# Changing a minibinder for a LacI/GalR-like sensor domain

The target is a transcriptional regulator LacI/GalR-like sensor domain-containing protein from unclassified Flavobacteriales.

Target sequence: MFKTGEIYITPDDRDLVQIVKNAKSKHLKIGNEIGIISYNDSTLKEVVDNGITTISTDFIKMGQTLANMILNRSKRLVENSCSLIIRNSL

Starting minibinder: QRAPEFDPELSRELGLYVLREFDDRGIFIAIETGDHVGPIAARAPQTRDSAERNFRRIAYSAKAALEARQ

The predicted pose of the binder on its target:
Amino acid sequence: MFKTGEIYITPDDRDLVQIVKNAKSKHLKIGNEIGIISYNDSTLKEVVDNGITTISTDFIKMGQTLANMILNRSKRLVENSCSLIIRNSL
Amino acid sequence: QRAPEFDPELSRELGLYVLREFDDRGIFIAIETGDHVGPIAARAPQTRDSAERNFRRIAYSAKAALEARQ
């Protein structure tokens, strides 16, 4: 069910795995014939295939910010934006 | 409405509560403490499994930062 030139975007890692498996079985080049973007970065996404492009918040930095908020007893809402992390699947 | 605790021991150690909220743009993860600290939030699509993993990453990062400052 792949269409060449399309970009597939998923927050679900199980769907990500299925997309990668199906593309490989059809000999489609991820990053060339189809694109993949996954939400929520992880170290696994650096190495799956030739690297998966993600849209993600920096959760490690978010934890560091939370620690500072605890120490300073901060009552303000802190929102953390997402960033695009380009790898070879796009 | 508060979501079930993803890691009760870690949550209790740091005094954290996880809030999942919905709006027209999707779900996000938000964290606060009982001492009126926060909330801190990330607006990104989450599944239940991704929210649990990301809570742990946030919480362990916060714990490490707190321990470094002693």

Every structure here is predicted, and every verdict on binding is computed from those models rather than measured.

## Round 1: L66->I

The binder's L66, in its second helix, rests against the target's A67 and L71. With isoleucine there, the predicted effect is neutral, and the starting design remains the parent, the design to beat. I66 keeps both neighbors and adds the target's I70, so either hydrophobic shape seems to fit.

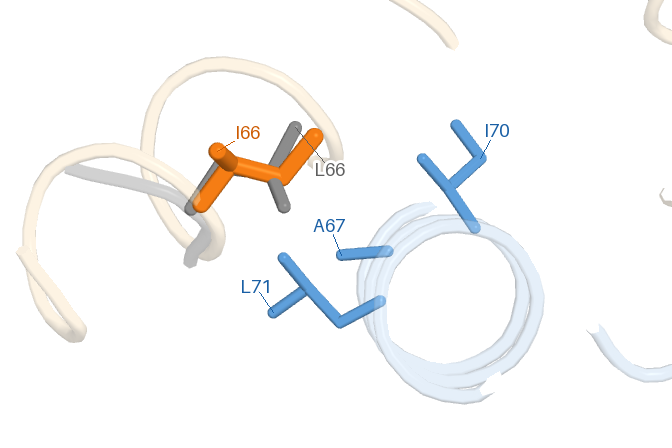
L66->I beside the target's A67, I70 and L71, with the old side chain gray, the new one orange and target residues blue. Each close-up shows one of several predicted models, with close polar atoms joined by dashes; some don't hold up in repeat predictions, and the text doesn't count them.

## Round 2: I40->V/D49->L/A62->L

The binder's I40, on its third strand, nestles among the target's M62, T65, L66, M69 and V78. In the binder's second helix, D49 grazes target R14, and A62 meets target G63 and L66.

The predicted effect is strongly negative, with no reliable placement for the binder. Valine may underfill the hydrophobic patch, though three simultaneous changes leave the cause open.

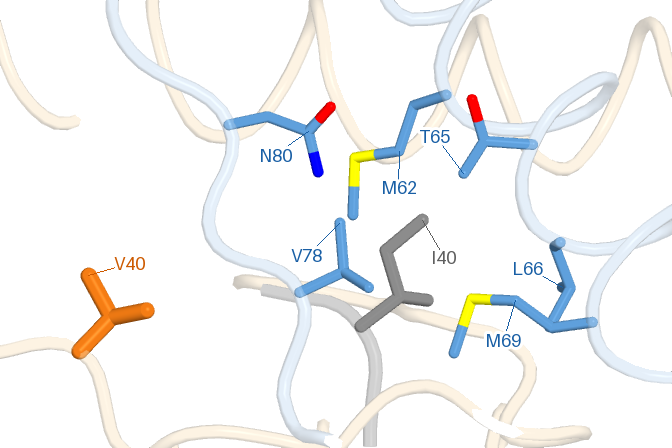
I40->V, overlaid on the parent's pose, near target M62, T65, L66, M69 and V78.

## Round 3: I27->L/A41->R/A62->L

The binder's I27, on its second strand, has no consistent partner. Its A41 makes backbone hydrogen bonds to target V78 and N80, and its A62 faces target G63 and L66.

Together the changes have a neutral predicted effect and are not kept. L27 reaches target F59, R41 forms a salt bridge with E79, and L62 adds A67 and I70. Lost contacts at binder L16, T33 and V37 may offset these gains.

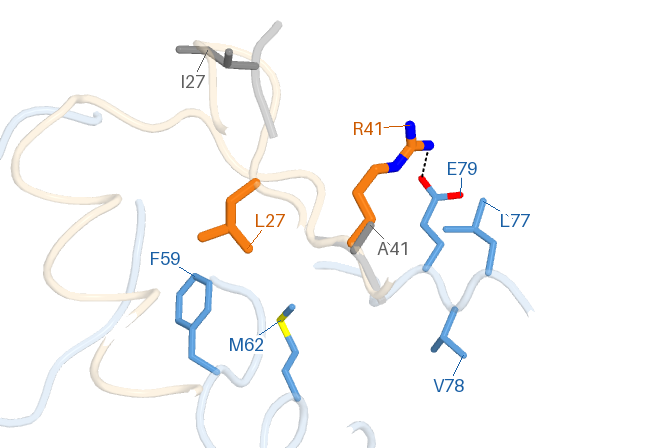
A41->R and I27->L with target F59, M62, L77, V78 and E79.

## Round 4: H36->M/A41->R/A44->L

On the binder's third strand, H36 skims target S74 and K75, while A41 pairs with the backbone of V78 and N80. In the following loop, A44 only brushes target N40 and C82.

This time the predicted effect is positive, and the variant becomes the parent. L44 spreads across target N40, I55, S56, T57, F59 and C82. R41 keeps the backbone bonds, leans on L77 and bridges to E79, while M36 stays peripheral. Filling the space at position 44 is a plausible explanation, but no variant isolates it.

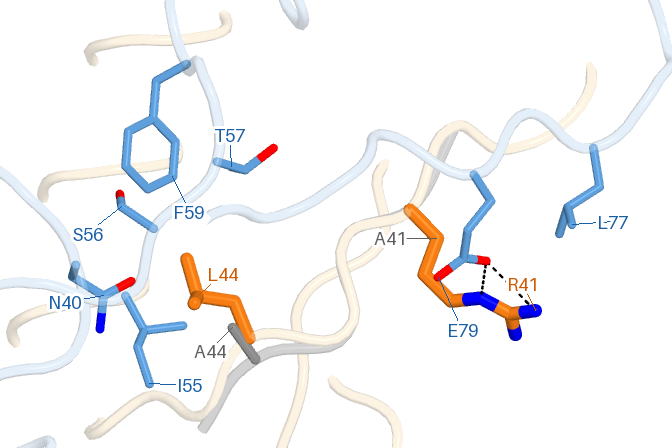
A41->R and A44->L among target N40, I55, S56, T57, F59, L77 and E79.

## Round 5: N54->K

The binder's N54, in the second helix, hydrogen-bonds to target N40 and lies against F59. Lysine has a large negative predicted effect, leaving the complex without a dependable pose. A long, charged side chain probably suits this spot less well than a compact amide that can both donate and accept hydrogen bonds.

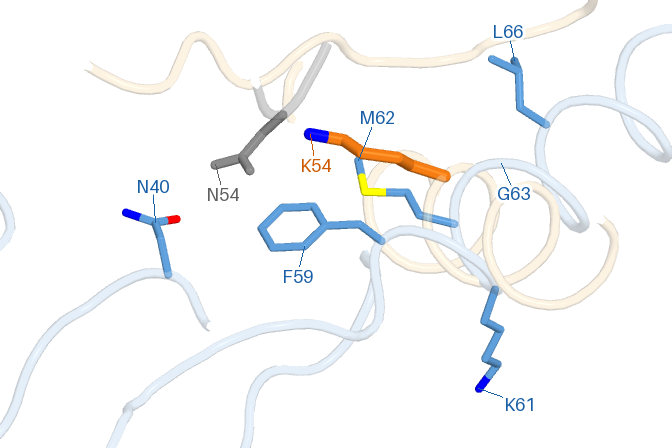
N54->K, overlaid on the parent's pose, near target N40, F59 and K61.

## Round 6: R53->V/S61->A/L66->F

All three sit in the binder's second helix. R53 forms a salt bridge with target D13, S61 hydrogen-bonds to the backbone of I60 beside G63, and L66 touches A67 and L71.

The predicted effect is sharply negative, and the binder's position becomes uncertain. Losing the charge, losing the hydroxyl or accommodating a bulky ring could each be responsible.

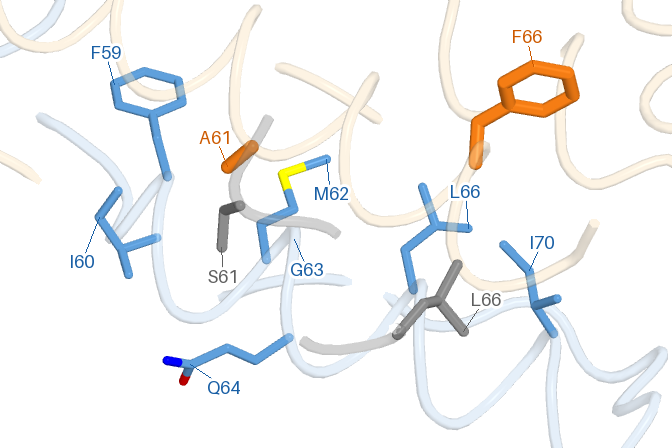
S61->A and L66->F, overlaid on the parent's pose, near target I60, G63, Q64 and I70.

## Round 7: G38->M

The binder's G38, on the third strand, makes a backbone hydrogen bond to target S74. Methionine brings a positive predicted effect and is carried forward.

The S74 bond disappears, but the new side chain lies against target M69, I70 and R73, and binder I31 now meets target L66 and I70. Covering this hydrophobic end of the target's helix appears to be worth more than the lost bond.

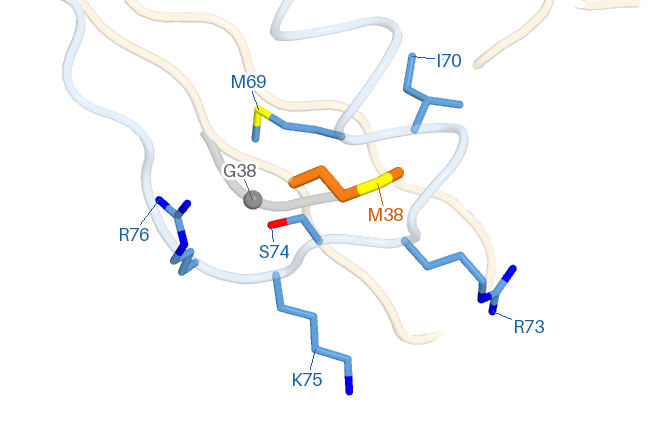
G38->M beside target M69, I70, R73 and S74.

## Round 8: R12->E/V37->P/M38->G

The binder's R12, in its first helix, makes no lasting target contact. Its V37 lightly touches target S74 and K75, and M38 covers M69, I70 and R73.

The set has a strongly negative predicted effect. G38 regains the S74 bond but gives up methionine's packing, and binder I40 loses target M69 and N80. E12 and P37 engage the target no differently from before. Since an earlier parent managed with glycine, the other changes may contribute, perhaps through proline distorting the strand.

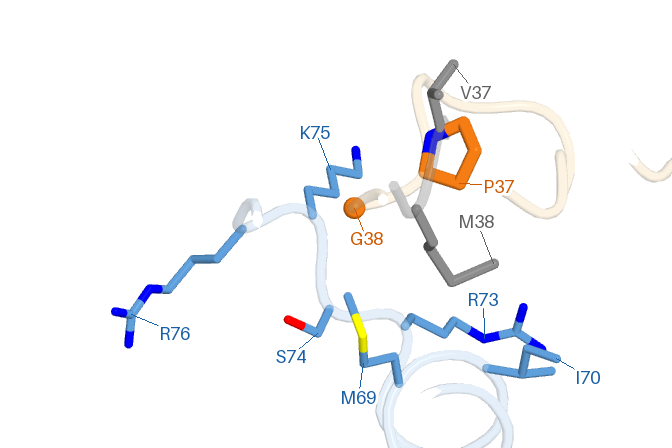
M38->G and V37->P near target M69, I70, R73, S74 and K75.

## Round 9: R69->S

Near the binder's C-terminus, R69 hydrogen-bonds to target N68 and touches L71. The predicted effect of serine is negligible, so the parent stays. S69 still meets L71 but loses the hydrogen bond, which suggests that this bond at the rim contributes little.

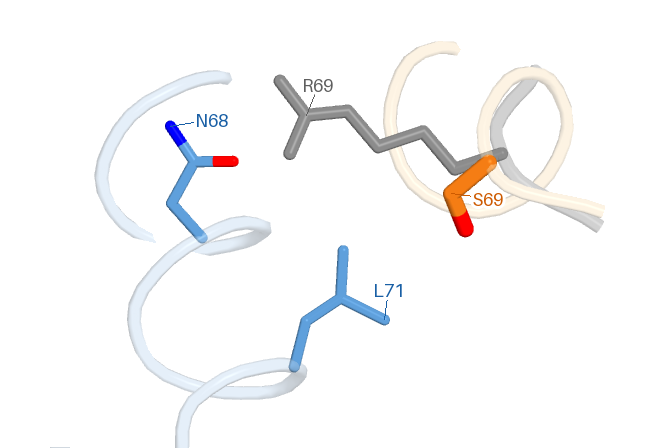
R69->S with target N68 and L71.

## Round 10: L44->I/Y60->E/A62->L

The binder's loop residue L44 contacts target N40, I55, S56, F59 and C82. In the binder's second helix, Y60 has no regular partner, and A62 sits by target G63 and L66.

Here the predicted effect is positive, and all three changes enter the parent. I44 keeps I55, S56 and C82 while trading N40 and F59 for Y39 and T57. L62 extends to A67, and E60 stays off the target. Binder I27, I29 and A42 also pick up hydrophobic contacts as a few others fade. A snugger overall fit may explain the gain, though no single change can claim it.

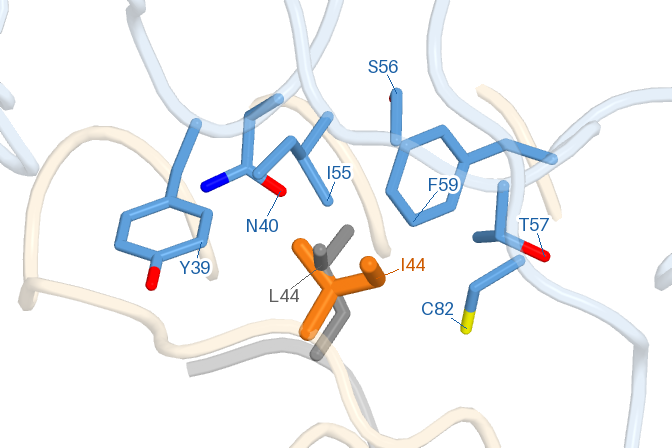
L44->I among target Y39, N40, I55, S56, T57, F59 and C82.

## Round 11: F28->R/I31->V/I44->L

On the binder's second strand, F28 grazes target L77 and I31 rests on I70. The binder's I44 fills the site around target Y39, I55, S56, T57 and C82.

A large negative effect is predicted, with no trustworthy pose. Leucine at 44 served earlier parents, so suspicion falls more on the strand changes, which could disturb the binder's fold or its packing against I70.

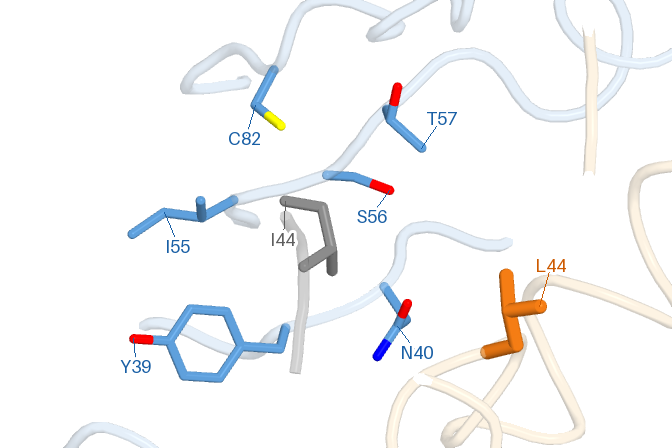
I44->L, overlaid on the parent's pose, near target Y39, I55, S56, T57 and C82.

## Round 12: Q46->M/T47->A/L62->A

In the binder's loop, Q46 hydrogen-bonds to target N40 and T47 touches P11 and D12. Its helical L62 covers target G63, L66 and A67.

The predicted effect is heavily negative, and no convincing complex emerges. Earlier parents carried A62, so removing the loop's polar side chains may matter, alone or combined with the smaller residue at 62.

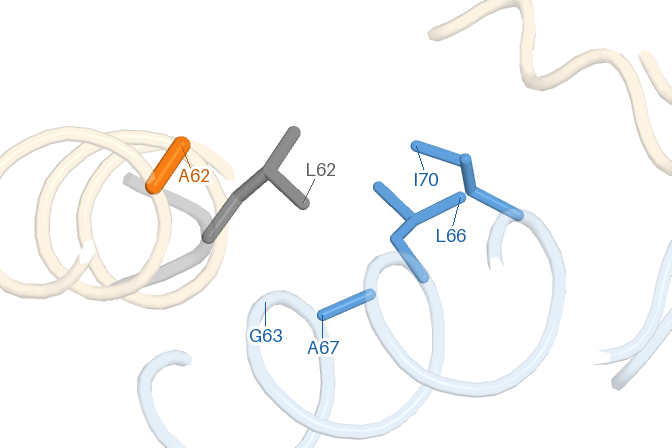
L62->A, overlaid on the parent's pose, near target G63, L66, A67 and I70.

## Round 13: R43->G

The binder's R43, just past the third strand, lies along target E79 and forms a salt bridge with it. Glycine's predicted effect is strongly negative. G43 makes only glancing contact with E79 and C82. The lost charge pair is a likely cause, and glycine may also loosen the loop that positions I44.

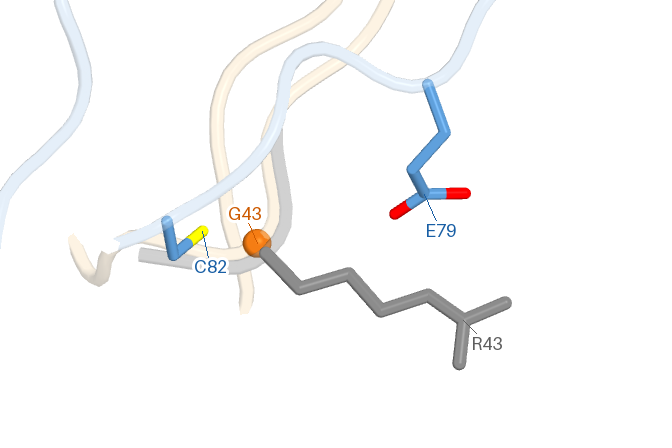
R43->G beside target E79 and C82.

## Round 14: R43->L/P45->V/I58->V

The binder's R43 pairs with target E79. Its P45 rests on target Y39 and bonds through its backbone to N40, while I58 in the second helix meets F59 and M62.

The predicted effect is again steeply negative, with the binding arrangement unresolved. That fits a need for the R43 salt bridge, although a less rigid loop or thinner packing at 58 could also contribute.

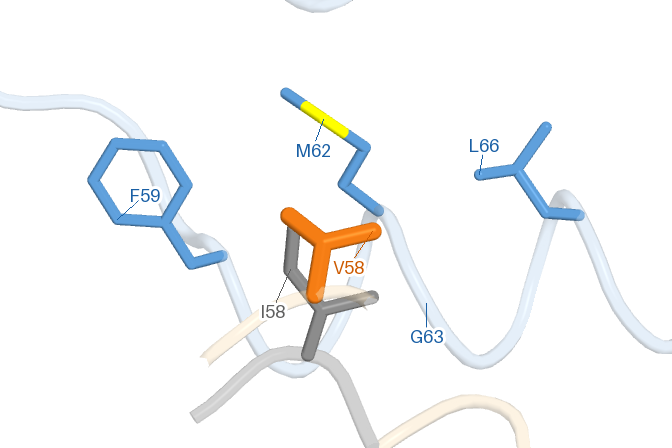
I58->V near target F59, M62, G63 and L66.

## Round 15: R69->A

In the current parent, the binder's R69 touches only target L71. Alanine is neutral in its predicted effect and is not adopted. A69 scarcely reaches L71, so, as with serine, this position seems to carry little of the interface.

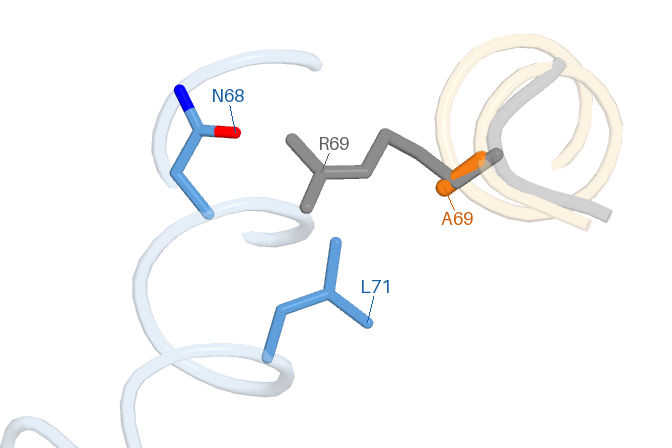
R69->A with target N68 and L71.

## Round 16: P45->F/L62->A/A65->S

The binder's P45 sits against target Y39 and bonds to N40. Along the binder's second helix, L62 contacts target G63, L66 and A67, and A65 contacts Q64.

For this trio the predicted effect is strongly negative, and the binder cannot be placed with confidence. Phenylalanine may reshape the loop, while the other changes make the helix face less hydrophobic. Their shares cannot be separated.

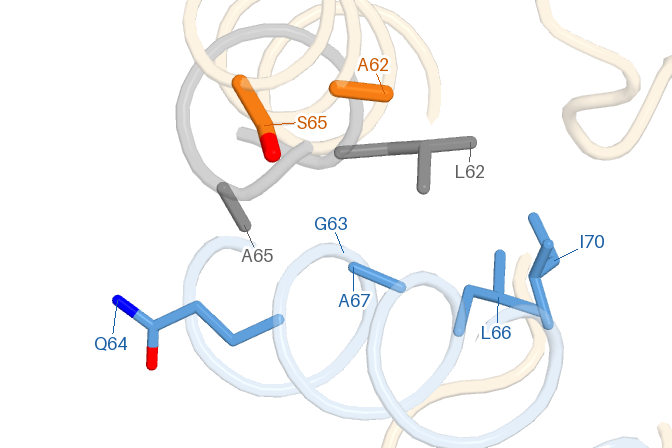
L62->A and A65->S, overlaid on the parent's pose, near target G63, Q64, L66 and A67.

## Round 17: L16->Y/P45->F/S61->N

The binder's loop residue L16 brushes target I70, and P45 meets Y39 and N40. Its S61 tucks against target I60 and G63, hydrogen-bonding to the backbone of I60 and Q64.

The combination has a large negative predicted effect and yields no credible pose. Asparagine may be too big for serine's niche, but P45->F, shared with the previous round, is also a suspect.

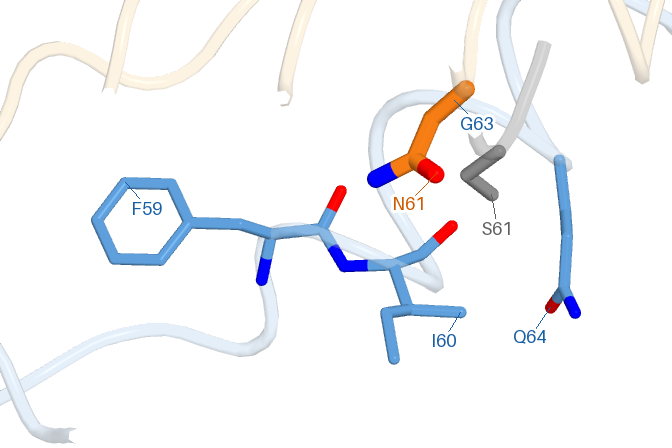
S61->N, overlaid on the parent's pose, near target F59, I60, G63 and Q64.

## Round 18: I40->V/A42->L/L62->S

On the binder's third strand, I40 contacts target M62, T65, L66 and V78, and A42 fits against T57 and M62. The binder's L62 covers target G63, L66 and A67.

The predicted effect is severely negative, and the pose is uncertain. Valine could leave a gap, leucine could crowd the strand, and serine puts a polar group on a hydrophobic surface. Any of these might account for it.

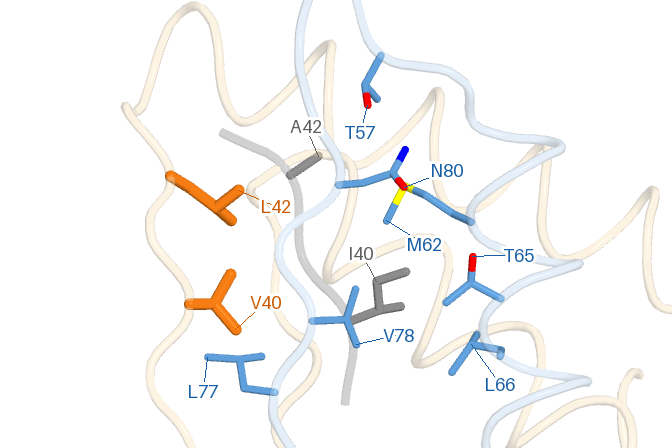
I40->V and A42->L, overlaid on the parent's pose, near target T57, M62, T65, L66 and V78.

## Round 19: P39->T/R41->A/I44->A

The binder's P39 touches target R76 and L77 and pairs with the backbone of V78. Its R41 bonds to the backbone of V78 and N80, leans on L77 and bridges to E79. Its I44 occupies the site around target Y39, I55, S56, T57 and C82.

The predicted effect is strongly negative. The backbone pairing survives, but T39 loses R76, A41 loses L77 and E79, and A44 only skims the target. Strand pairing apparently needs support from the side chains around it.

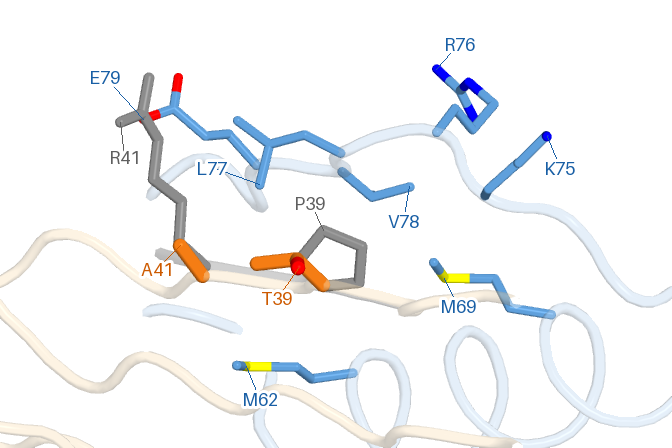
R41->A and P39->T near target R76, L77, V78 and E79.

## What this target wants

The best design comes from round 10 and carries H36->M/G38->M/A41->R/A44->I/Y60->E/A62->L relative to the start. Its modelled interface is confident, and it is predicted to bind far better than the starting design.

Final minibinder: QRAPEFDPELSRELGLYVLREFDDRGIFIAIETGDMVMPIRARIPQTRDSAERNFRRIAESLKAALEARQ

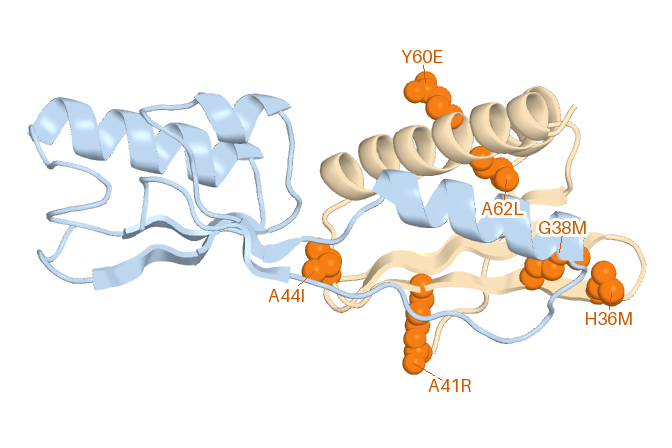
The final complex, with the target pale blue, the binder pale orange and side chains that differ from the start as orange spheres.

The predictions favor a binder strand that pairs with the target's V78 and N80 through positions 39 and 41, flanked by hydrophobic packing. That means methionine at 38 over target M69 and I70, isoleucine at 40, a small residue at 42, and isoleucine or leucine at 44 near target I55 and C82. The target's E79 favors positive partners, with stronger evidence for binder R43 than for R41.

In the binder's second helix, the models favor N54 beside target N40 and F59, a small hydroxyl at 61, and aliphatic residues at 58, 62 and 66. Position 69 tolerates serine or alanine.

The clearest things to avoid are glycine at 43 and lysine at 54, and methionine is preferable to glycine at 38. Shrinking I40 or replacing P45, Q46, T47, R53 or S61 also looks risky, although those changes were only tried in combination.